Researcher: The target is a Knr4/Smi1-like domain-containing protein: MNKEEIRKNIHELEERLNIIFPQLYIDFLSEINDGDVFEIDNSGVSLYSYSDLEERNRTYQIRDYEPNYFMIGQDGDLGYFINTSNPKDNSIYSNDLGALGSLEMKKESASIFDFIGKTW

The starting binder is a nanobody: QLQLVESGGGLVQAGGSLRLSCTASGSSNYMGWFRQGPGKEREFVASILTSGSFRYYVDSVKGRFTISRDNAKNTLYLQMNSLKSEDTAVYYCAALTFDGGILKFHWGKGTRVTVSS

Co-folded model of the target and the binder:
Amino acid sequence: MNKEEIRKNIHELEERLNIIFPQLYIDFLSEINDGDVFEIDNSGVSLYSYSDLEERNRTYQIRDYEPNYFMIGQDGDLGYFINTSNPKDNSIYSNDLGALGSLEMKKESASIFDFIGKTW
Amino acid sequence: QLQLVESGGGLVQAGGSLRLSCTASGSSNYMGWFRQGPGKEREFVASILTSGSFRYYVDSVKGRFTISRDNAKNTLYLQMNSLKSEDTAVYYCAALTFDGGILKFHWGKGTRVTVSS
Repeated sequence: MNKEEIRKNIHELEERLNIIFPQLYIDFLSEINDGDVFEIDNSGVSLYSYSDLEERNRTYQIRDYEPNYFMIGQDGDLGYFINTSNPKDNSIYSNDLGALGSLEMKKESASIFDFIGKTW
Repeated sequence: QLQLVESGGGLVQAGGSLRLSCTASGSSNYMGWFRQGPGKEREFVASILTSGSFRYYVDSVKGRFTISRDNAKNTLYLQMNSLKSEDTAVYYCAALTFDGGILKFHWGKGTRVTVSS
């Protein structure tokens, strides 16, 4: 699948879910187009491909517990999220998957690229 | 290993211009510029896809900064115009590579930009 097709599919996902992804996350997904998950080197962190996003968010019931966020990856019981209520917020957040809706999101990085590049 | 070498930083008066360059030792999936001002977190500035088709800027630099690349020279550029004191930072070139399901992020060493009022 080429990058233009991936961008189109991401846009269709946004329309179907009635959400807007941060632009830097869209750019990241459009450059990374293969596999079921992406692993951040030397970290244990997995990021989902665009094709897994909807199913993973359904499985963890993110819409029910955190309607302003969208899950994009995990490290065991720690989930990683983007803000979908403010498309200008490119930050990456984390939360304990067992405590969704009860704890505030923790800001981890200012962008997906800074998140991938942080020291793990 | 991908290597990134920045140049073009310096001291400039407010309202002035600088052009940053970053030479990469190989191709990458995504390149961009980040900056870290005194006492601040590193922040995204601008990015460009390998094709050059899509460019993105943080709001604070839109209309003043232009990202571009020269594929023949494997070089990324940031043209910075109408500079302000809040643009003072170390500017880092960054690249993302993806191989075999493994994401790697590559930073340059940075180039210092100081905007005097």

Where do they meet?

Modeller: The site spans target helices carrying Asp27, Phe28, Glu31, Phe113 and Ile116, and a strand running through Phe38 and Glu39 toward Asp41. It mixes hydrophobic and acidic side chains. Binder Gly101 and Leu103 pair with the target backbone at Glu39 and Asp41. Numbering is sequential along each chain, not an antibody scheme. All structures and outcomes here come from computation, not measurement.

Researcher: Does Tyr30→Arg/Tyr56→His/Phe98→Asp in the binder weaken the interaction?

Modeller: Yes, predicted binding is far weaker, so the start remains our working design. Originally, Tyr30 touches target Phe113, Tyr56 meets target Leu24 and Asn90, and Phe98 rests against target Ile32 and Phe38. Making all three more polar may strip away hydrophobic contact, but the candidate cannot be placed reliably.

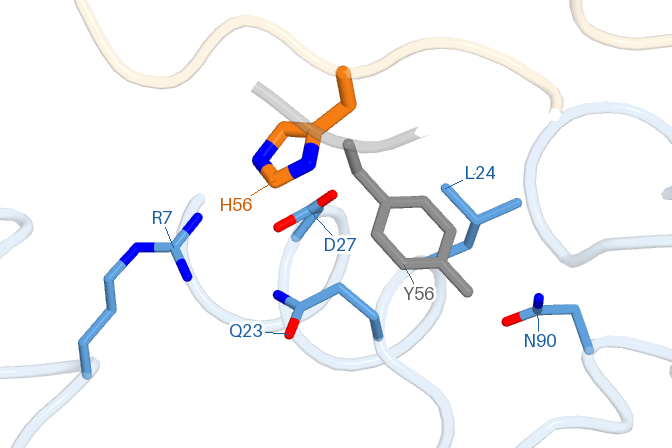
Binder Tyr56→His, with the old side chain gray, the new one orange, and target residues including Leu24 and Asn90 blue. Throughout, dashed lines are the polar contacts of just the one model drawn; some don't hold up in repeat predictions, and the text doesn't count them.

Researcher: Should Tyr30→Ile bind worse than the working design?

Modeller: No, it is predicted to bind far better, and we keep it. Isoleucine retains target Phe113 and adds Glu31. Binder Phe44 replaces Leu96 against that phenylalanine, and binder Thr50 gains a hydrogen bond to the glutamate. A compact side chain may let the surfaces settle closer.

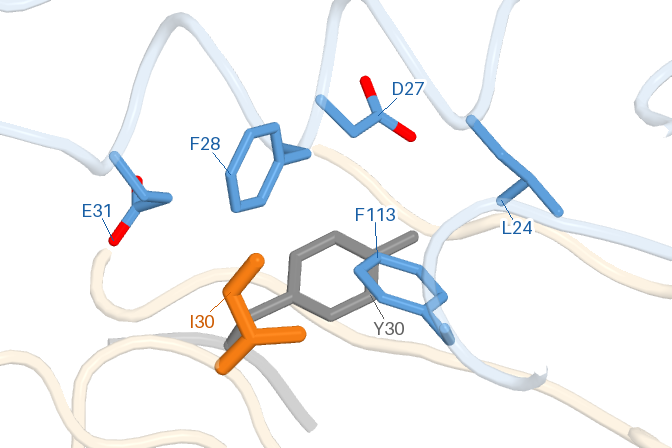
Tyr30→Ile beside target Phe28, Glu31 and Phe113.

Researcher: After Leu49→Tyr/Ile102→Lys/Lys104→Tyr, does binding go down?

Modeller: Yes, predicted binding goes down. Lys102 forms a salt bridge with target Asp41 and Tyr104 reaches target Trp120, while Tyr49 keeps leucine's partners. However, binder Tyr56 loses its hydrogen bond to target Asn90, and binder Leu103 leaves target Ile116. No single substitution can be blamed.

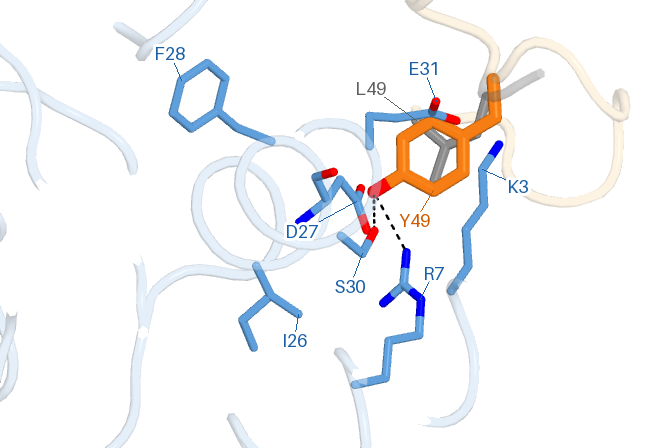
Leu49→Tyr beside target Asp27 and Glu31.

Researcher: How would you tag Phe98→Ile: better, worse or tie?

Modeller: A predicted tie, so Phe98 stays. Isoleucine gives up target Asn33 but still covers Ile32 and Phe38, suggesting that this patch does not require a ring.

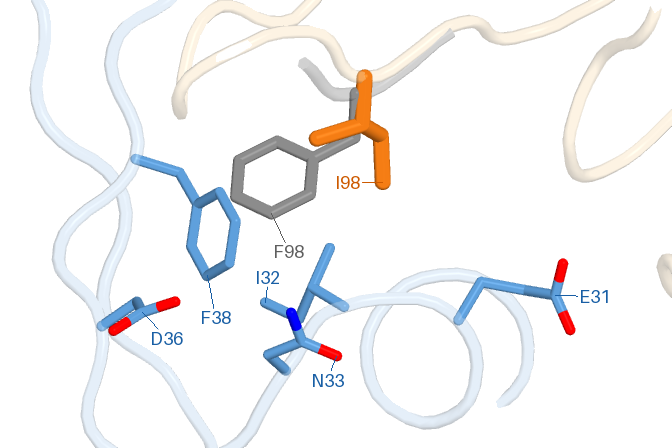
Phe98→Ile beside target Ile32, Asn33 and Phe38.

Researcher: Would Asn29→His/Leu49→Lys/Phe98→Trp hurt the binder's grip?

Modeller: Yes, the modelled grip weakens greatly. Lys49 forms salt bridges with target Asp27 and Glu31 but approaches the target's positive Arg7. His29 loses asparagine's hydrogen bond to the target Glu31 backbone, and Trp98 loses target Ile32. Repulsion and lost contacts may together outweigh the new bridges.

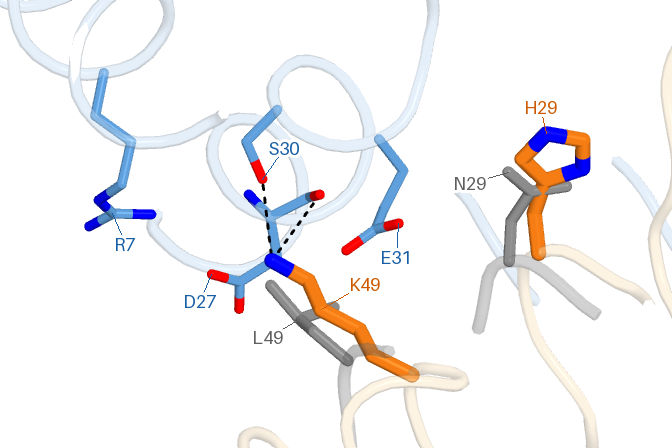
Leu49→Lys/Asn29→His with target Arg7, Asp27 and Glu31.

Researcher: Does Leu49→Arg/Phe98→Leu/Ile102→Arg weaken the interaction?

Modeller: Yes, the computed interaction is much weaker. Arg49 pairs with target Glu31 and Arg102 with target Glu39, while Leu98 holds target Ile32 and Phe38. But Arg49 also lies near target Lys3 and Arg7, so like charges may again contribute.

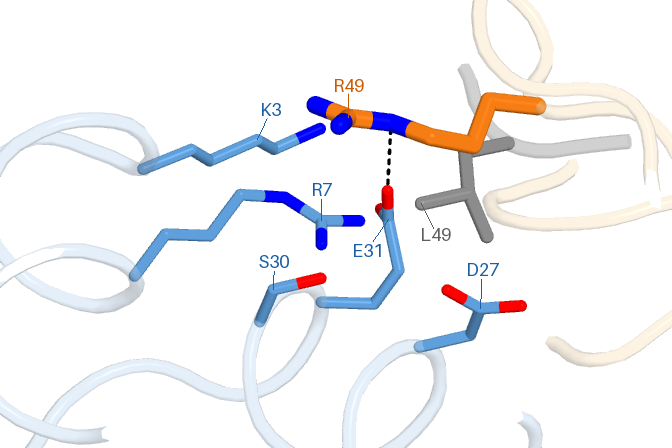
Leu49→Arg among target Lys3, Arg7 and Glu31.

Researcher: Should Ile30→Phe/Leu49→Val/Thr50→Val bind worse than the working design?

Modeller: Yes, it is expected to bind worse. Phe30 trades target Glu31 for Asp27 and Phe28, Val49 keeps leucine's partners, and Val50 lacks the hydroxyl that bonded to target Glu31. This candidate cannot separate their effects.

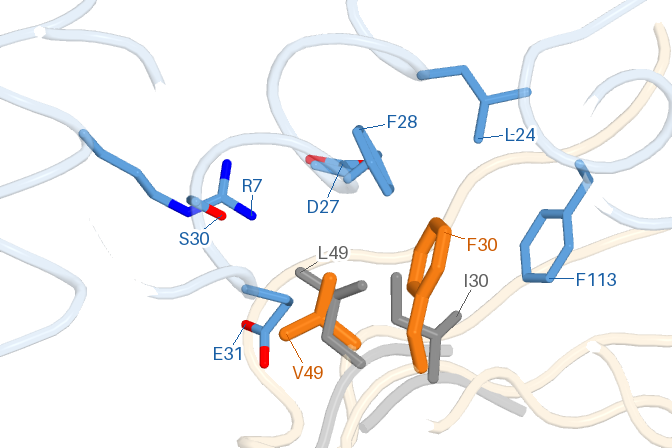
Ile30→Phe/Leu49→Val with target Asp27, Phe28, Glu31 and Phe113.

Researcher: Does binding drop after Gly101→Met?

Modeller: No, predicted binding stays level, and glycine remains. Methionine preserves the backbone hydrogen bond with target Glu39 and adds contact with Asp36 and Phe38. Binder Asn29 and Thr50 lose their hydrogen bonds to target Glu31, perhaps offsetting that gain.

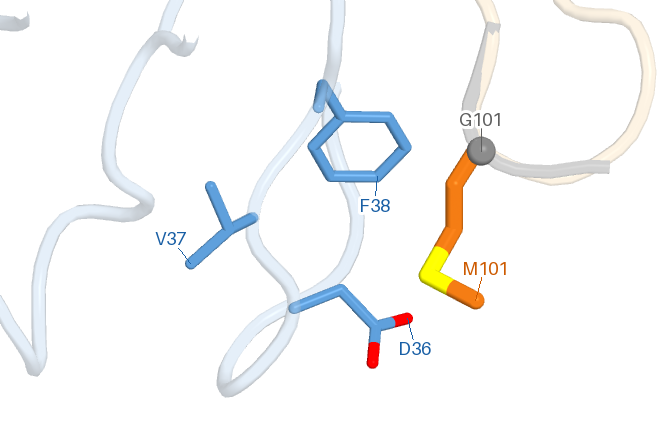
Gly101→Met beside target Asp36, Val37 and Phe38.

Researcher: Is Ile102→Arg better, worse or a tie?

Modeller: Worse, by prediction. Isoleucine leans on target Asp41; arginine keeps that contact and forms salt bridges with both Glu39 and Asp41. Binder Asn29, though, loses its hydrogen bond. Charged groups must shed water to pair, and these bridges may not repay that cost.

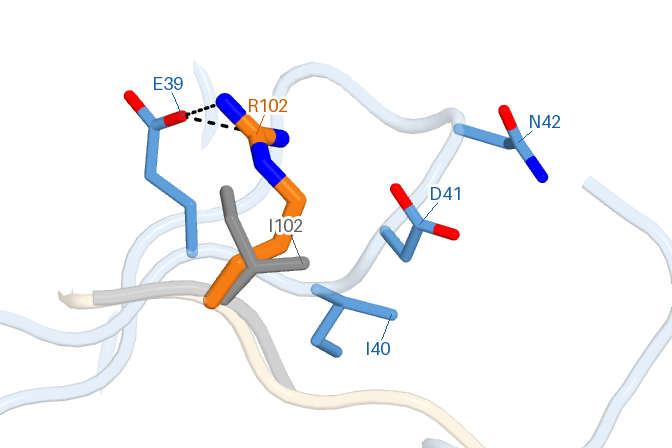
Ile102→Arg beside target Glu39 and Asp41.

Researcher: Would Phe105→Gln loosen the binder's hold?

Modeller: Yes, it weakens predicted binding. Glutamine still reaches target Phe113, Ile116 and Gly117, but a polar amide probably suits this hydrophobic surface less well than a ring does.

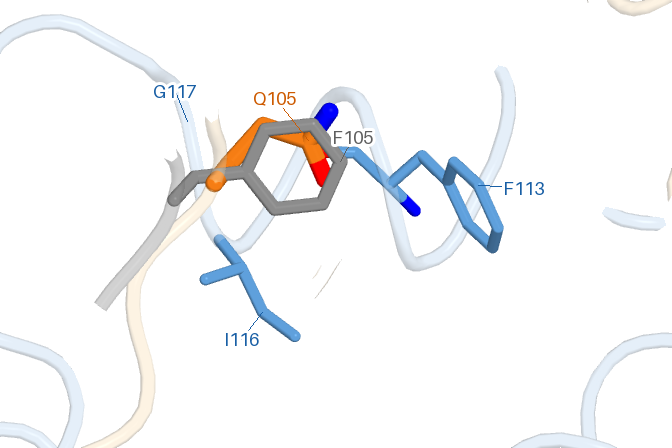
Phe105→Gln with target Phe113, Ile116 and Gly117.

Researcher: Does Ser51→Arg weaken the interaction?

Modeller: No, the modelled interaction tightens, and this becomes the working design. Neither residue makes lasting contact with the target. Elsewhere, binder Phe44 gains a backbone hydrogen bond to target Asp114, while target Glu31 gains binder Phe98 and loses binder Thr50. The contacts offer no direct explanation.

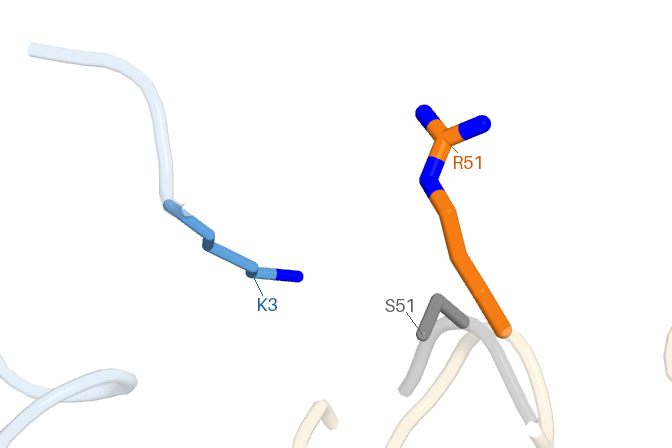
Ser51→Arg with target Lys3.

Researcher: Should Ile30→Phe alone bind worse than this working design?

Modeller: Yes, far worse in the prediction. The ring keeps target Phe113 but loses Glu31, and binder Phe44 and Ser47 both leave target Phe113. Together with the starting tyrosine, this suggests that an aromatic ring is too bulky here.

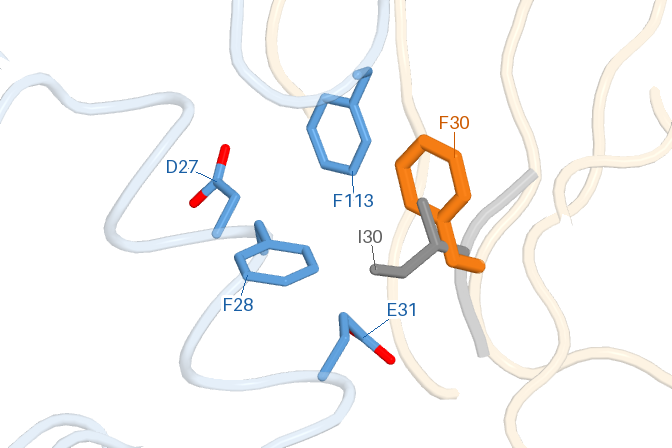
Ile30→Phe beside target Glu31 and Phe113.

Researcher: After Leu49→Asp/Tyr56→Trp/Gly101→Lys, does binding go down?

Modeller: Yes, computed binding falls sharply. Asp49 replaces leucine's packing with a negative charge near target Glu31, and Trp56 loses target Leu24 and the hydrogen bond to Asn90. Either could outweigh the salt bridge Lys101 gains with target Asp36.

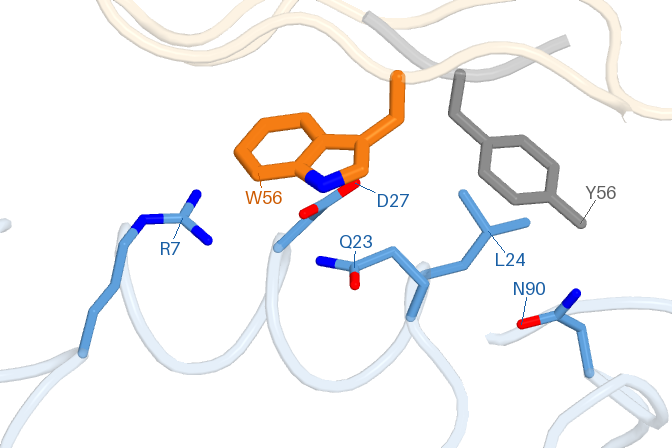
Tyr56→Trp among target Gln23, Leu24, Asp27 and Asn90.

Researcher: Which tag fits Phe105→Leu: better, worse or tie?

Modeller: Worse, as modelled. Leucine retains target Gly117 but loses Phe113 and Ile116. Since glutamine also falls short, this position seems to need both reach and hydrophobicity.

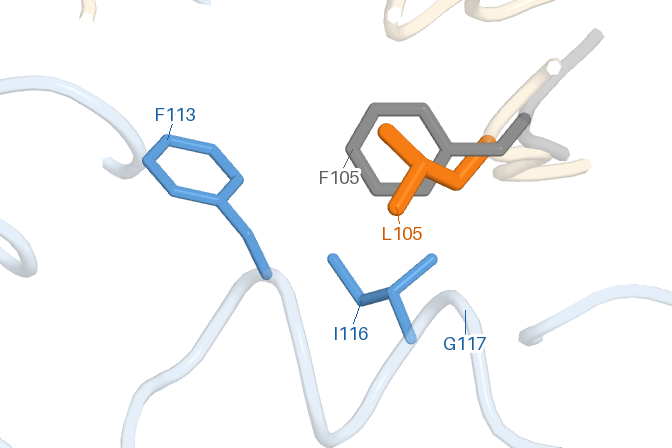
Phe105→Leu with target Phe113, Ile116 and Gly117.

Researcher: Would Asp99→Gly hurt the grip?

Modeller: Yes, it is expected to weaken binding. Neither residue touches the target consistently, and other contacts are unchanged, so they do not explain it. Glycine might make the binding loop too flexible.

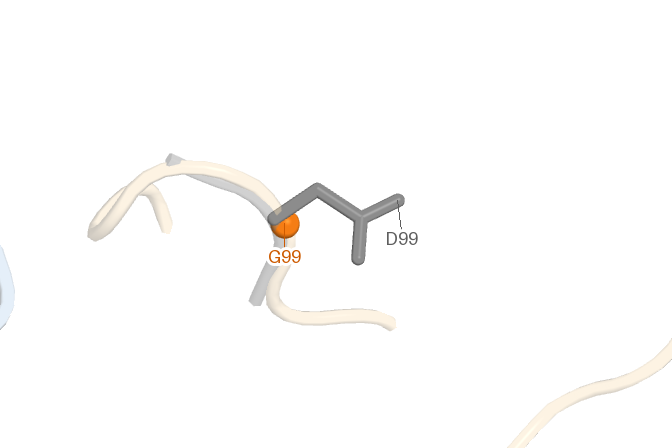
Asp99→Gly, with no target residue near enough to draw.

Researcher: Does Leu96→Ile/Gly101→Ala/Leu103→Ile weaken the interaction?

Modeller: No, the predicted interaction tightens, and all three enter the working design. Position 96 shifts from target Phe28 and Ile116 to Phe113. Ala101 adds target Phe38, and Ile103 exchanges target Leu47 for Glu39, with the backbone pairing intact. Binder Lys104 gains a salt bridge to target Asp41, and binder Trp107 a hydrogen bond to the target Gly117 backbone. The fit may be closer, but credit belongs to the set.

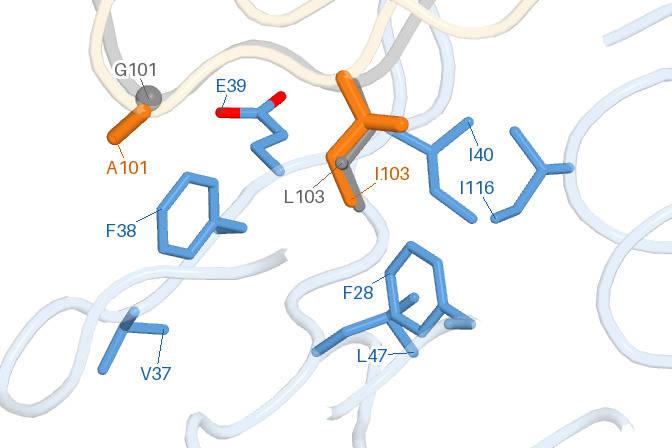
Leu103→Ile/Gly101→Ala with target Phe28, Phe38, Glu39 and Ile40.

Researcher: Should Asn29→Ser/Ser47→Thr/Tyr56→Arg bind worse than the working design?

Modeller: Yes, its computed binding is worse. Ser29 loses the hydrogen bond to target Glu31, and Thr47 leaves target Phe113 and only grazes Asp27. Arg56 pairs with target Asp27 but gives up Leu24 and Asn90 and approaches Arg7. Any of these could contribute.

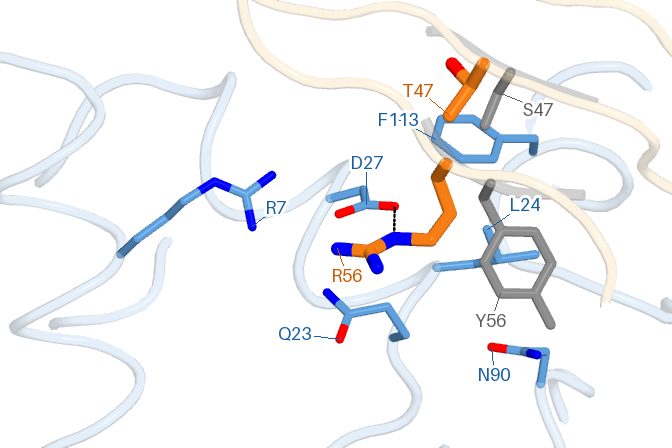
Tyr56→Arg/Ser47→Thr with target Arg7, Asp27, Asn90 and Phe113.

Researcher: Does binding fall with Leu49→Val alone?

Modeller: Yes, predicted binding falls steeply, so leucine stays. Valine touches target Asp27 but no longer Glu31, and binder Lys104 loses its salt bridge. Valine reached both acids in the earlier combination, so its shorter, branched shape may impair the fit in ways that depend on its neighbours.

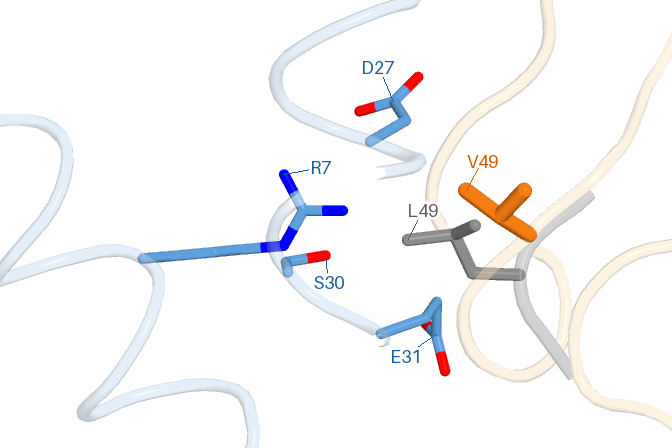
Leu49→Val beside target Asp27 and Glu31.

Researcher: Which design comes out best overall?

Modeller: The one carrying Tyr30→Ile/Ser51→Arg/Leu96→Ile/Gly101→Ala/Leu103→Ile, predicted to bind far better than the start, with a confidently modelled interface: QLQLVESGGGLVQAGGSLRLSCTASGSSNIMGWFRQGPGKEREFVASILTRGSFRYYVDSVKGRFTISRDNAKNTLYLQMNSLKSEDTAVYYCAAITFDGAIIKFHWGKGTRVTVSS

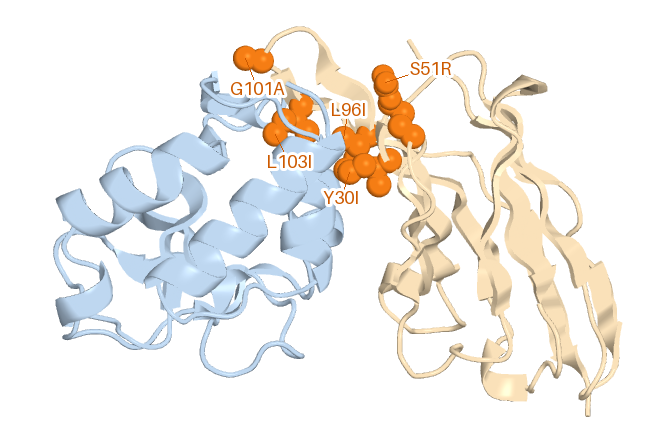
The final complex, with the target pale blue, the binder pale orange and side chains that differ from the start as orange spheres.

Researcher: What does this target want from a binder?

Modeller: The predictions favor well-fitted hydrophobic side chains over target Phe28, Phe38, Phe113 and Ile116, plus backbone pairing at Glu39 and Asp41. On the binder, single substitutions support compact Ile30, leucine at 49, isoleucine at 102 and the ring of Phe105. Position 98 accepts phenylalanine or isoleucine, and 101 has room for a side chain. Ile96, Ala101 and Ile103 are favored as a group. Tyr56 offers packing and a hydrogen bond, though it is only ever replaced in combination. Arg51 and Asp99 are favored without steady contact.

The predictions argue against rings at binder position 30, valine at 49, and smaller or polar residues at 105. They also discourage adding charge just because the site is acidic: every candidate with a charge at 49 or 102 fares worse, even when it gains salt bridges.